Target: CBS domain-containing protein from Bacillota (possibly one domain of a longer chain): MNVAFFLTPKSEVITLEKKFTVGQALEVMKQHKYTSLPVLDEKGRYVDTLSEGDILWHLKDHCNYSIEIIEQQSLRKIKRHYNINAISIGSSIDSIIDMASTQAYVPVVDDQNIFIGIIKRSDIIHYCMTRINNKEATMIS

Starting design, a nanobody (VHH) numbered sequentially from its first residue: EVQLVESGGGLVQAGESLRLSCAASGSSDTITFMGWYRQPPGKQREGVAAIIDDEDIFYAESVKGRFAISKANAKNTVYLQMNSLRPEDTAVYYCKVFNKRGDYWGQGTQVTVSS

Structure prediction before any mutation:
């Protein structure tokens, strides 16, 4: 089944801009209580994903700096500890099941890398659980 | 809270057409996804067609070129035009909408295609 049928559309997804500072990203994460967010460029293309963990480890590695100094830094200075790659909107949900084990969500893009939305881990897990239950019911009967 | 009313199902012969409709009401929140799903007898529910952010339209491979999804903008109503129906299109058809509060499902409408 195509991933479009499991999509949370981009209009329902909180995102960060590539040009944000760390302080701007933290404020967005705090206001919306998200632990990780997609980062988009000025044309709406998917760049990467930033997590609270990425920022936390940056703070730990730079504990001699004040929070005010760190908050003025560019998001590009924040090391990403996991690469979260986008998939094509033309992909099958079956092809991304393994990504649920390592990613909170899967970014989805078109053929020009324009961000269309996300697939949440919970939706992938729910899909897998539904398939397992149906397979067990068929085997039992 | 969004209320969904599906209609247009029924019994038809192979090769005929049906048009399903789904009217969404009860919320001022913007609907960002409208789609049709179906559950064939003894099978899992599967996606048929969807409109995403009023821009992108997607079809299952099994229905491309035969089915057309459309929306009446002022009425929050989504349609599924089903042409060249086949016995394997027999299923309960569900509409789904999505807004910032979550997803909402219709009650389903039966479509039966006899050979």
């Amino acid at each position: 089944m195509n991933v479009a049928f499991f999509l949370t559309p981009k209009s329902e997804v909180i995102t960060l801009e590539k040009k944000f500072t760390v302080g701007q990203a933290l404020e967005v994460m705090k206001q919306h209580k998200y632990t990780s967010l997609p980062v988009l460029d000025e044309k709406g293309r998917y760049v990467d994903t930033l997590s609270e963990g990425d920022i936390l480890w940056h703070l730990k590695d730079h504990c001699n700096y004040s929070i005010e100094i760190i908050e003025q830094q560019s998001l590009r200075k924040i090391k990403r500890h996991y690469n979260i790659n986008a998939i094509s909107i033309g992909s099958s949900i079956d092809s991304i099941i393994d990504m649920a084990s390592t990613q909170a969500y899967v970014p989805v893009v078109d053929d020009q890398n324009i961000f269309i939305g996300i697939i949440k881990r919970s939706d992938i897990i729910h899909y897998c659980m539904t398939r397992i239950n149906n397979k067990e019911a068929t085997m039992i009967s | 809270e969004v209320q969904l009313v599906e209609s247009g199902g029924g019994l038809v012969q192979a090769g005929e057409s049906l048009r399903l409709s789904c009217a969404a009401s009860g919320s001022s929140d913007t609907i960002t996804f409208m789609g049709w799903y179906r559950q064939p007898p003894g099978k899992q529910r599967e996606g048929v067609a969807a409109i995403i952010d009023d821009e992108d339209i997607f079809y299952a491979e099994s229905v491309k070129g035969r089915f057309a999804i459309s929306k009446a903008n002022a009425k929050n109503t989504v349609y599924l035009q089903m042409n060249s129906l086949r016995p394997e299109d027999t299923a309960v058809y569900y509409c789904k909408v999505f807004n910032k509060r979550g997803d909402y499902w219709g009650q389903g409408t039966q479509v039966t295609v006899s050979s």

Every structure and every change in binding described here was computed by a model; none of it was observed in an experiment.

## Step 1: F58Y

The substitution F58Y, in CDR2, left predicted binding essentially unchanged, so F58 stayed. In the starting design, F58 packed against A4 and I89 of the target, and Y58 did the same. The two side chains are both aromatic and differ by one hydroxyl. That hydroxyl found no partner on the target, which probably explains why so little changed.

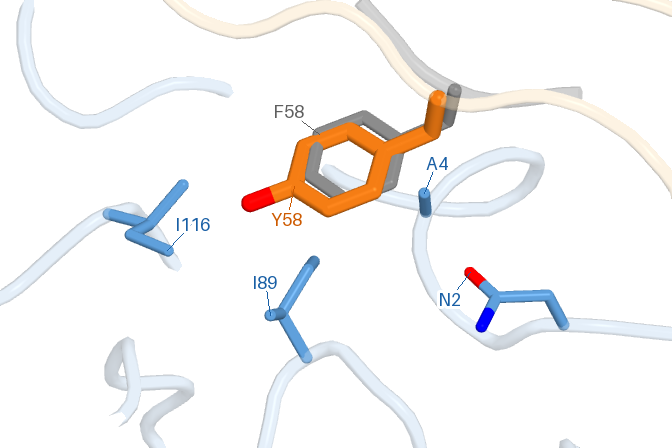
Close-up of F58Y, with the old side chain in gray, the new one in orange and target residues N2, A4, I89 and I116 in blue. Throughout, dashed lines are the polar contacts of just the one model drawn; the description keeps to bonds found in a majority of the models.

## Step 2: E55R

E55R, also in CDR2, was more likely to bind, by the model, and R55 was carried forward. Neither the old glutamate nor the new arginine held a steady contact with the target, so the contacts do not explain the gain. The substitution does replace a negative charge with a positive one, and charge can act beyond direct contact, but that is only a possibility here.

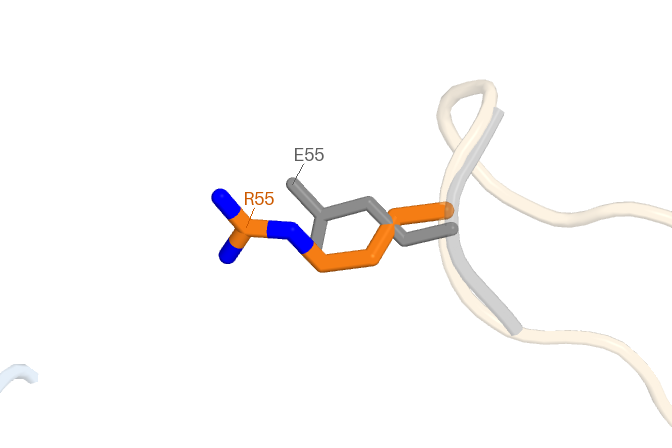
Close-up of E55R, with no target residue close enough to be drawn.

## Step 3: D53E and D56Y

Two CDR2 substitutions, D53E and D56Y, were made together, and the pair scored above the best design so far. Both were kept. D53 had hydrogen-bonded to S11 of the target, through both its side chain and its backbone; E53 lay only loosely against P9, K10, S11 and I116. D56 had grazed I116, while Y56 packed on I116 and D110 and hydrogen-bonded to D110. T32 in CDR1 also switched its hydrogen bond from E12 to S11. An aspartate facing the target's D110 would put two negative charges close together, so the neutral, larger tyrosine probably suits the spot better. The share owed to each substitution remains unknown.

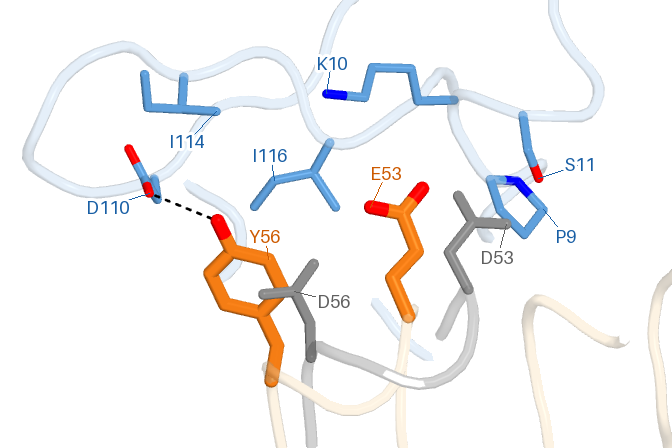
Close-up of D53E and D56Y with target residues P9, K10, S11, D110, I114 and I116.

## Step 4: I52D

I52D was far less likely to bind, by the model, and I52 was retained. This CDR2 isoleucine packed on L7, a greasy residue in a loop of the target. With D52 the model no longer settled on a reliable placement of the binder, so there are no new contacts to compare. The likely reason is polarity: a charged carboxylate is a poor match for a hydrophobic neighbor.

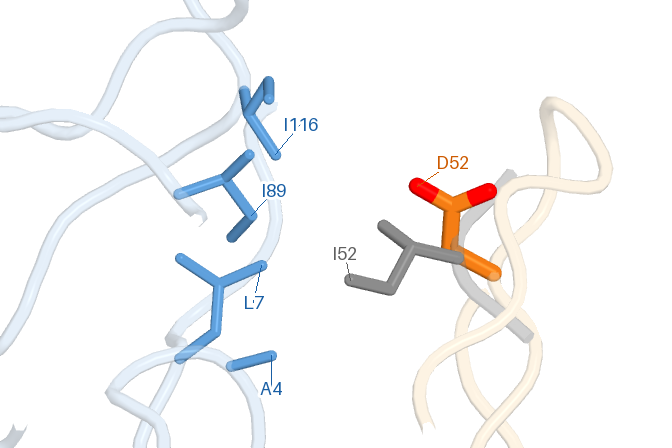
Close-up of I52D with target residues A4, L7, I89 and I116.

## Step 5: F33L

With F33L, in CDR1, predicted binding stayed level, and F33 was kept. The phenylalanine had only brushed A4 and P9 of the target; L33 packed on L7 and P9. One hydrophobic side chain replaced another, and the somewhat fuller packing brought no predicted benefit. The contacts do not say why.

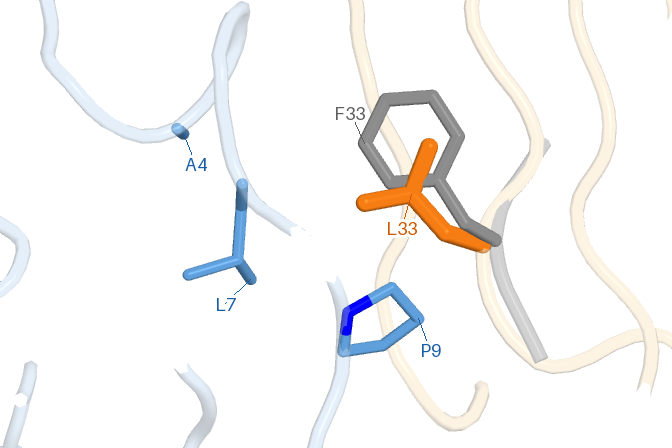
Close-up of F33L with target residues A4, L7 and P9.

## Step 6: E53R and Y59N

The CDR2 pair E53R and Y59N scored far below the best design so far, and neither was kept. Beforehand, E53 sat loosely beside P9, K10, S11 and I116, and Y59 only just reached F5 of the target. The model gave no trustworthy placement for the new version, so its contacts cannot be read. R53 would bring a positive charge close to the target's K10, and that repulsion may have contributed, but the loss cannot be divided between the two substitutions.

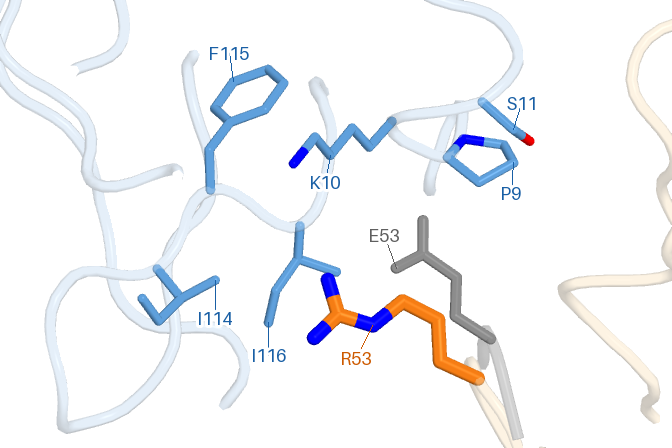
Close-up of E53R with target residues P9, K10, S11, F115 and I116, and I114 alongside.

## Step 7: T32G

T32G, in CDR1, made no real difference to predicted binding, and T32 remained. The threonine had packed on S11 of the target and hydrogen-bonded to it. Glycine has no side chain to do either, and G32 merely skimmed P9 and S11. Elsewhere, I52 gained packing on A4 and E53 gained a hydrogen bond to S11, which may have made up for the loss.

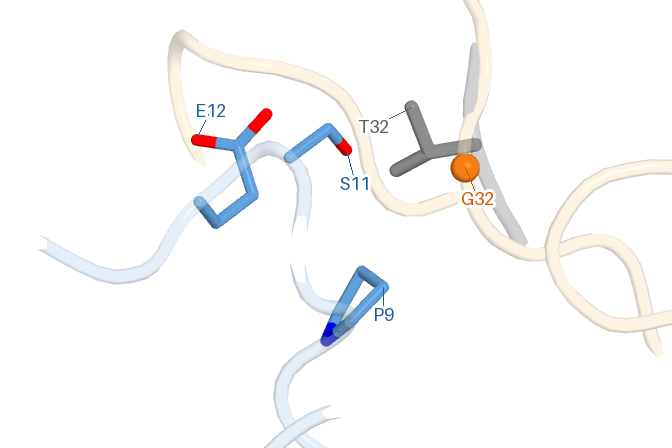
Close-up of T32G with target residues P9, S11 and E12.

## Step 8: F33L and I52V

F33L, in CDR1, returned alongside I52V, in CDR2. Together they were predicted to weaken binding, and both were dropped. L33 touched A4, L7 and P9 only lightly, and V52 still packed on L7, as I52 had. Since F33L alone had been neutral in this same design, suspicion falls on I52V, although an effect of the combination is not excluded. Valine is smaller than isoleucine by one methylene group, so it may fill the space beside L7 less well.

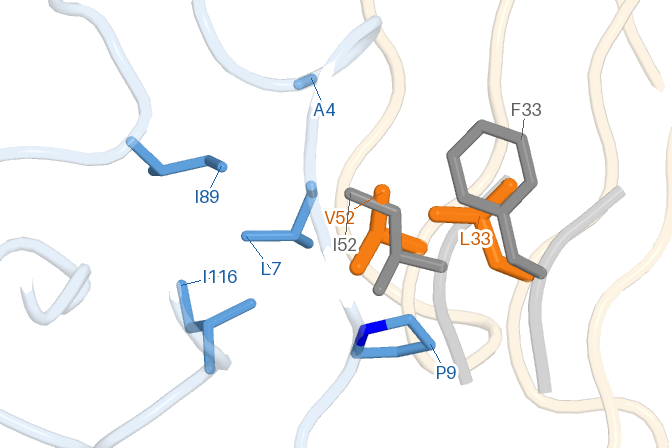
Close-up of I52V and F33L with target residues A4, L7, P9, I89 and I116.

## Step 9: E53I and R101G

E53I, in CDR2, and R101G, in CDR3, came as a pair and ended up about even with the best design so far, which was left as it was. I53 had no steady contact with the target, whereas E53 had at least grazed P9, K10, S11 and I116. Position 101 skimmed E12 both before and after. T32 also lost its packing on S11. The contacts given up were mostly weak ones, which fits the flat result, though opposite effects from the two substitutions could also have canceled out.

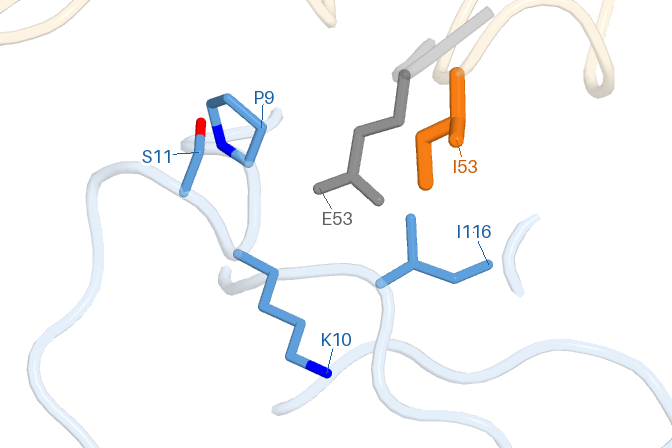
Close-up of E53I with target residues P9, K10, S11 and I116.

## Step 10: F58Q

F58Q was predicted to strengthen binding, and Q58 joined the best design so far. F58 had packed on A4 and I89 of the target. Q58 kept both contacts, added packing on N2 and formed a hydrogen bond to N2; nearby, I52 also came to pack on I89. The hydrogen bond is the likely advantage. Tyrosine, the other polar replacement tried here, kept the packing but made no such bond, and it brought no gain.

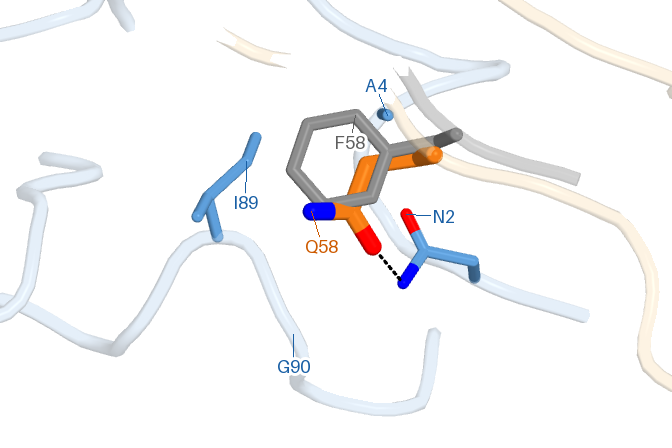
Close-up of F58Q with target residues N2, A4, I89 and G90.

## Step 11: T32G

T32G was tried again, now beside Q58, and once more the prediction barely moved; T32 stayed. The hydrogen bond and packing on S11 disappeared with the side chain. So did a salt bridge from R55 to D110, I52's packing on I89 and a backbone hydrogen bond from G102 to E12. In exchange, E53 packed on P9 and hydrogen-bonded to the backbones of K10 and S11. These gains and losses may roughly balance.

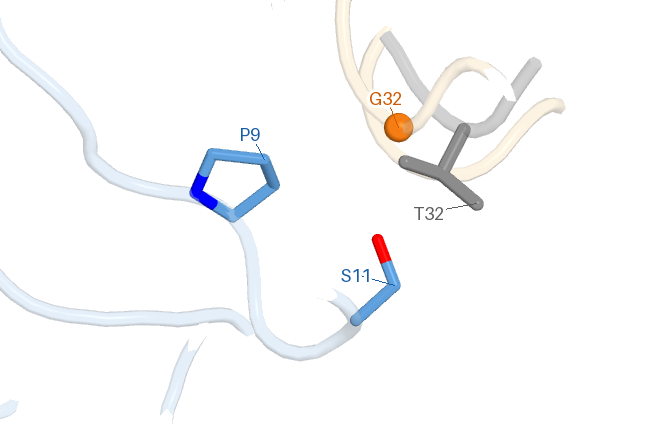
Close-up of T32G with target residues P9 and S11.

## Step 12: F33I and Y56K

F33I, in CDR1, and Y56K, in CDR2, together scored far below the best design so far and were not kept. I33 packed on L7 as well as P9, where F33 had packed on P9 alone. K56 still packed on D110 and I116 and replaced tyrosine's hydrogen bond to D110 with a salt bridge. T32 lost its contacts with S11. On charge alone, lysine beside an aspartate looks favorable, so the contacts at position 56 do not account for so large a drop, and the two substitutions cannot be separated here.

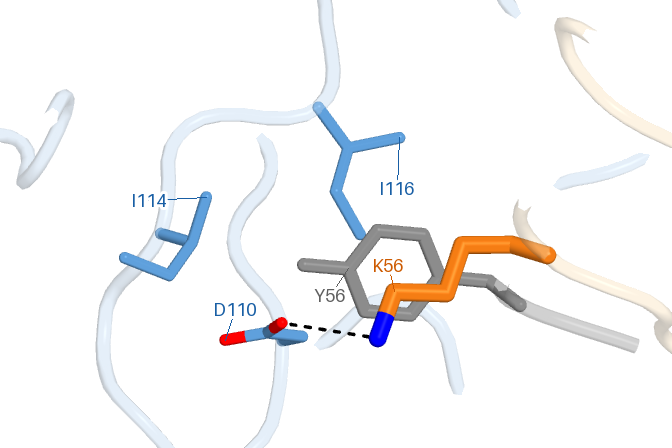
Close-up of Y56K with target residues D110, I114 and I116.

## Step 13: R55K

R55K came out about level with the best design so far, and R55 was kept. In this design the arginine formed a salt bridge with D110 of the target; K55 only just reached that residue. Lysine keeps the positive charge, which may be enough for a position at the edge of the contact.

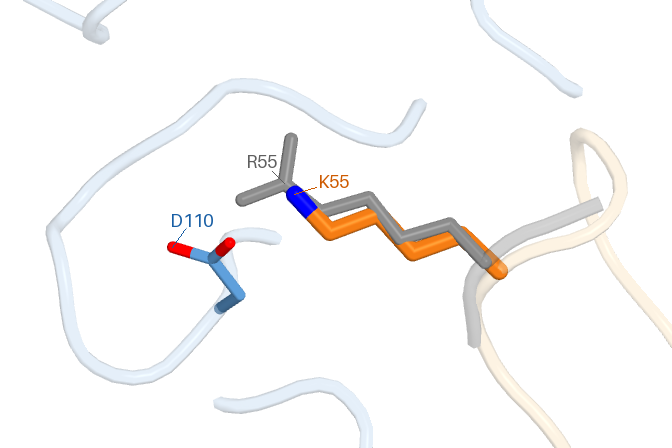
Close-up of R55K with target residue D110.

## Step 14: Y56N

Y56N was less likely to bind, by the model, and Y56 stayed in place. The tyrosine had packed on D110 and I116 and hydrogen-bonded to D110. N56 packed on I89 and I116 but lost D110 entirely, and the backbone hydrogen bond from G102 to E12 went too. Asparagine is polar but small and not aromatic, so it probably cannot replace tyrosine's combination of broad packing and a hydrogen bond.

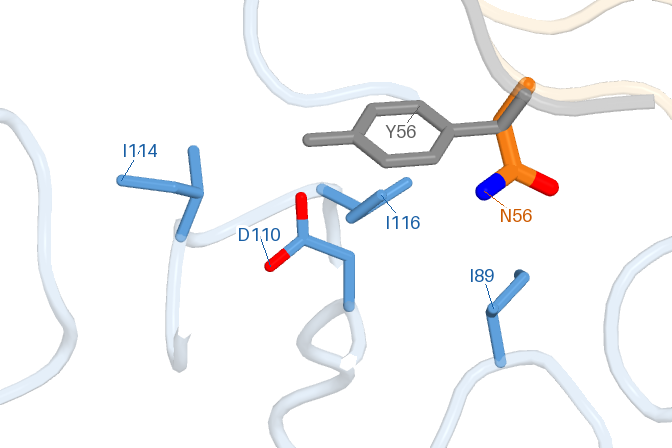
Close-up of Y56N with target residues I89, D110, I114 and I116.

## Step 15: T32G and F98S

T32G, in CDR1, was combined with F98S, in CDR3. The pair scored above the best design so far, and G32 and S98 were both carried forward. F98 had packed on P9 and E12 of the target; S98 gave up that packing and hydrogen-bonded to E12. The other shifts, including E53's new contacts with P9, K10 and S11, matched those seen with T32G alone. That substitution had been neutral in this same design, so the gain points to F98S. A small polar side chain probably suits the charged E12 better than a bulky aromatic one.

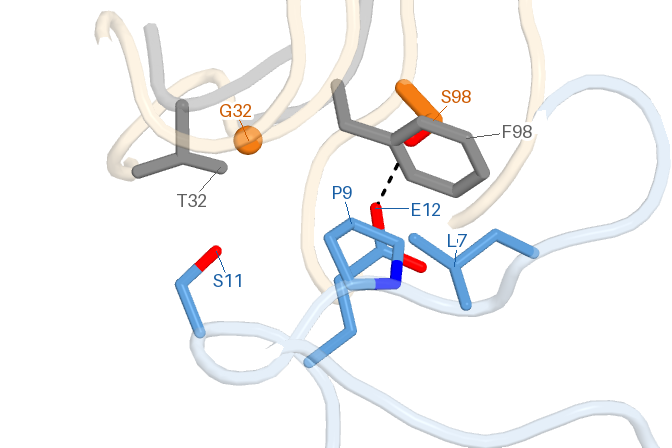
Close-up of F98S and T32G with target residues L7, P9, S11 and E12.

## Step 16: I52P

I52P was predicted to weaken binding, and I52 was kept. P52 still packed on L7, and F33 gained packing on P9, but E53 lost its hydrogen bond to S11. Proline's ring restricts the backbone, so it may have disturbed neighboring CDR2 residues even though its own contact survived.

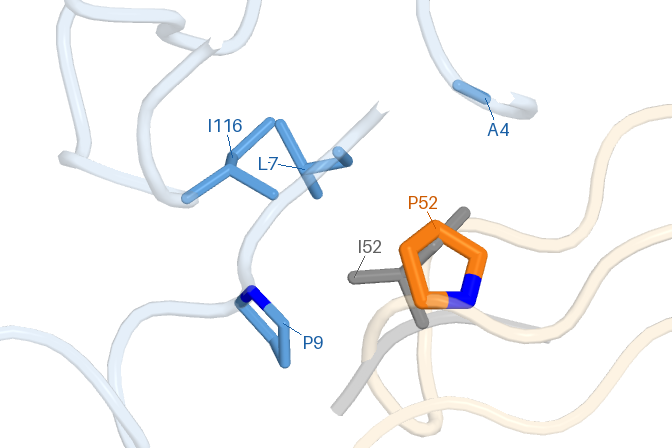
Close-up of I52P with target residues A4, L7, P9 and I116.

## Step 17: Y59H

Y59H, in CDR2, left the prediction where it was, and Y59 remained. The tyrosine had only grazed F5 of the target, and H59 had no steady contact at all. With so little contact to lose, a flat result is unsurprising.

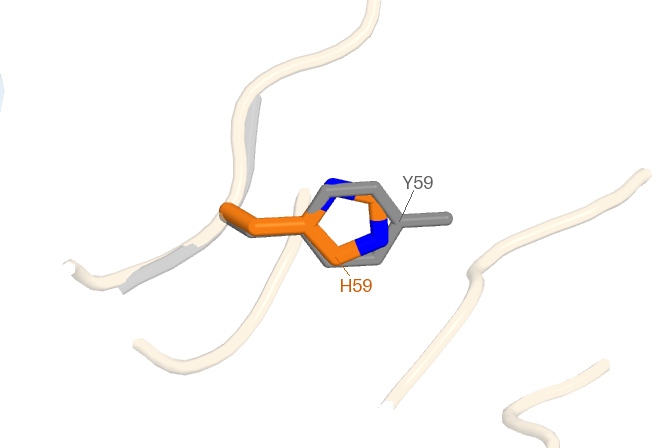
Close-up of Y59H, with no target residue close enough to be drawn.

## Step 18: Y56K and Y59F

The CDR2 pair Y56K and Y59F was far less likely to bind, by the model, and neither was kept. K56 packed on I89 and D110 and formed a salt bridge with D111, but lost tyrosine's hydrogen bond to D110 and its packing on I116. F59 grazed F5 just as Y59 had. E53's packing on P9 and S98's hydrogen bond to E12 also vanished. The lost contacts fit the direction of the result, but Y59F was never tested alone, so the blame cannot be firmly assigned.

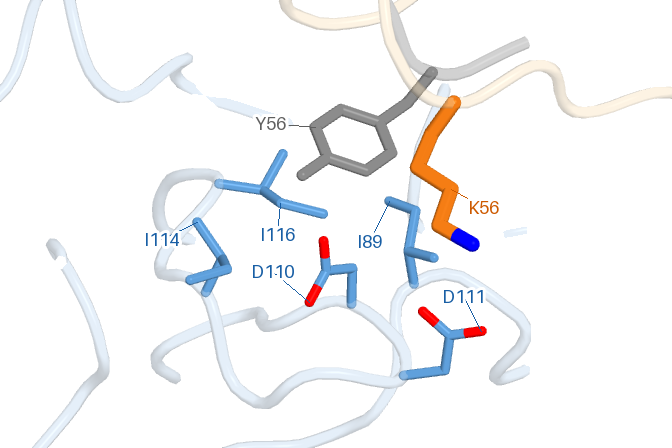
Close-up of Y56K with target residues I89, D110, D111, I114 and I116.

## The final design

The best design overall was the one reached at step 15. It carries T32G, D53E, E55R, D56Y, F58Q and F98S, and the model rates it far more likely to bind than the starting design.

Final design: EVQLVESGGGLVQAGESLRLSCAASGSSDTIGFMGWYRQPPGKQREGVAAIIEDRYIQYAESVKGRFAISKANAKNTVYLQMNSLRPEDTAVYYCKVSNKRGDYWGQGTQVTVSS

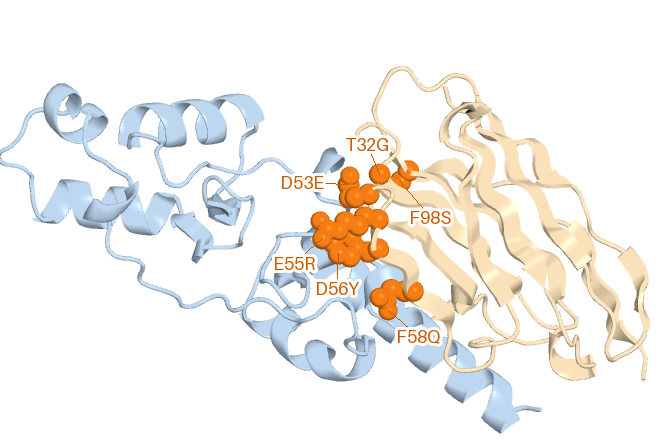
The whole final complex, with the target in pale blue, the binder in pale orange and the side chains that differ from the start as orange spheres.

## What this target wants from a binder

The predictions favor a CDR2 that mixes greasy and polar side chains. Position 52 faces L7 and favors isoleucine: aspartate was far worse, proline was worse, and valine was worse in company with F33L. Position 56, beside D110 and I116, favors tyrosine, which can both pack and hydrogen-bond. Asparagine fell short there, and both pairs containing lysine did very badly despite their salt bridges, so a matching charge alone is not a safe guide. Position 58 favors glutamine, which reaches N2 while still packing on A4 and I89.

At position 98, in CDR3, a small polar serine facing E12 is favored over phenylalanine. A positive charge at position 55 looks helpful, with arginine and lysine about equal, though the contacts explain this only in part. Glutamate at position 53 makes several contacts with P9, K10 and S11 in the final design, but its own value is uncertain: isoleucine was neutral alongside R101G, and arginine was tried only in a pair that failed badly in the model.

Positions 32, 33 and 59 seem more forgiving, since T32G, F33L and Y59H each changed little alone. Y37 and A50, which meet F5, and Q44, which meets N134, were never varied, so their contacts are a reason for care rather than a tested lesson. Above all, the predictions advise against placing a charge against L7 or giving up the tyrosine beside D110.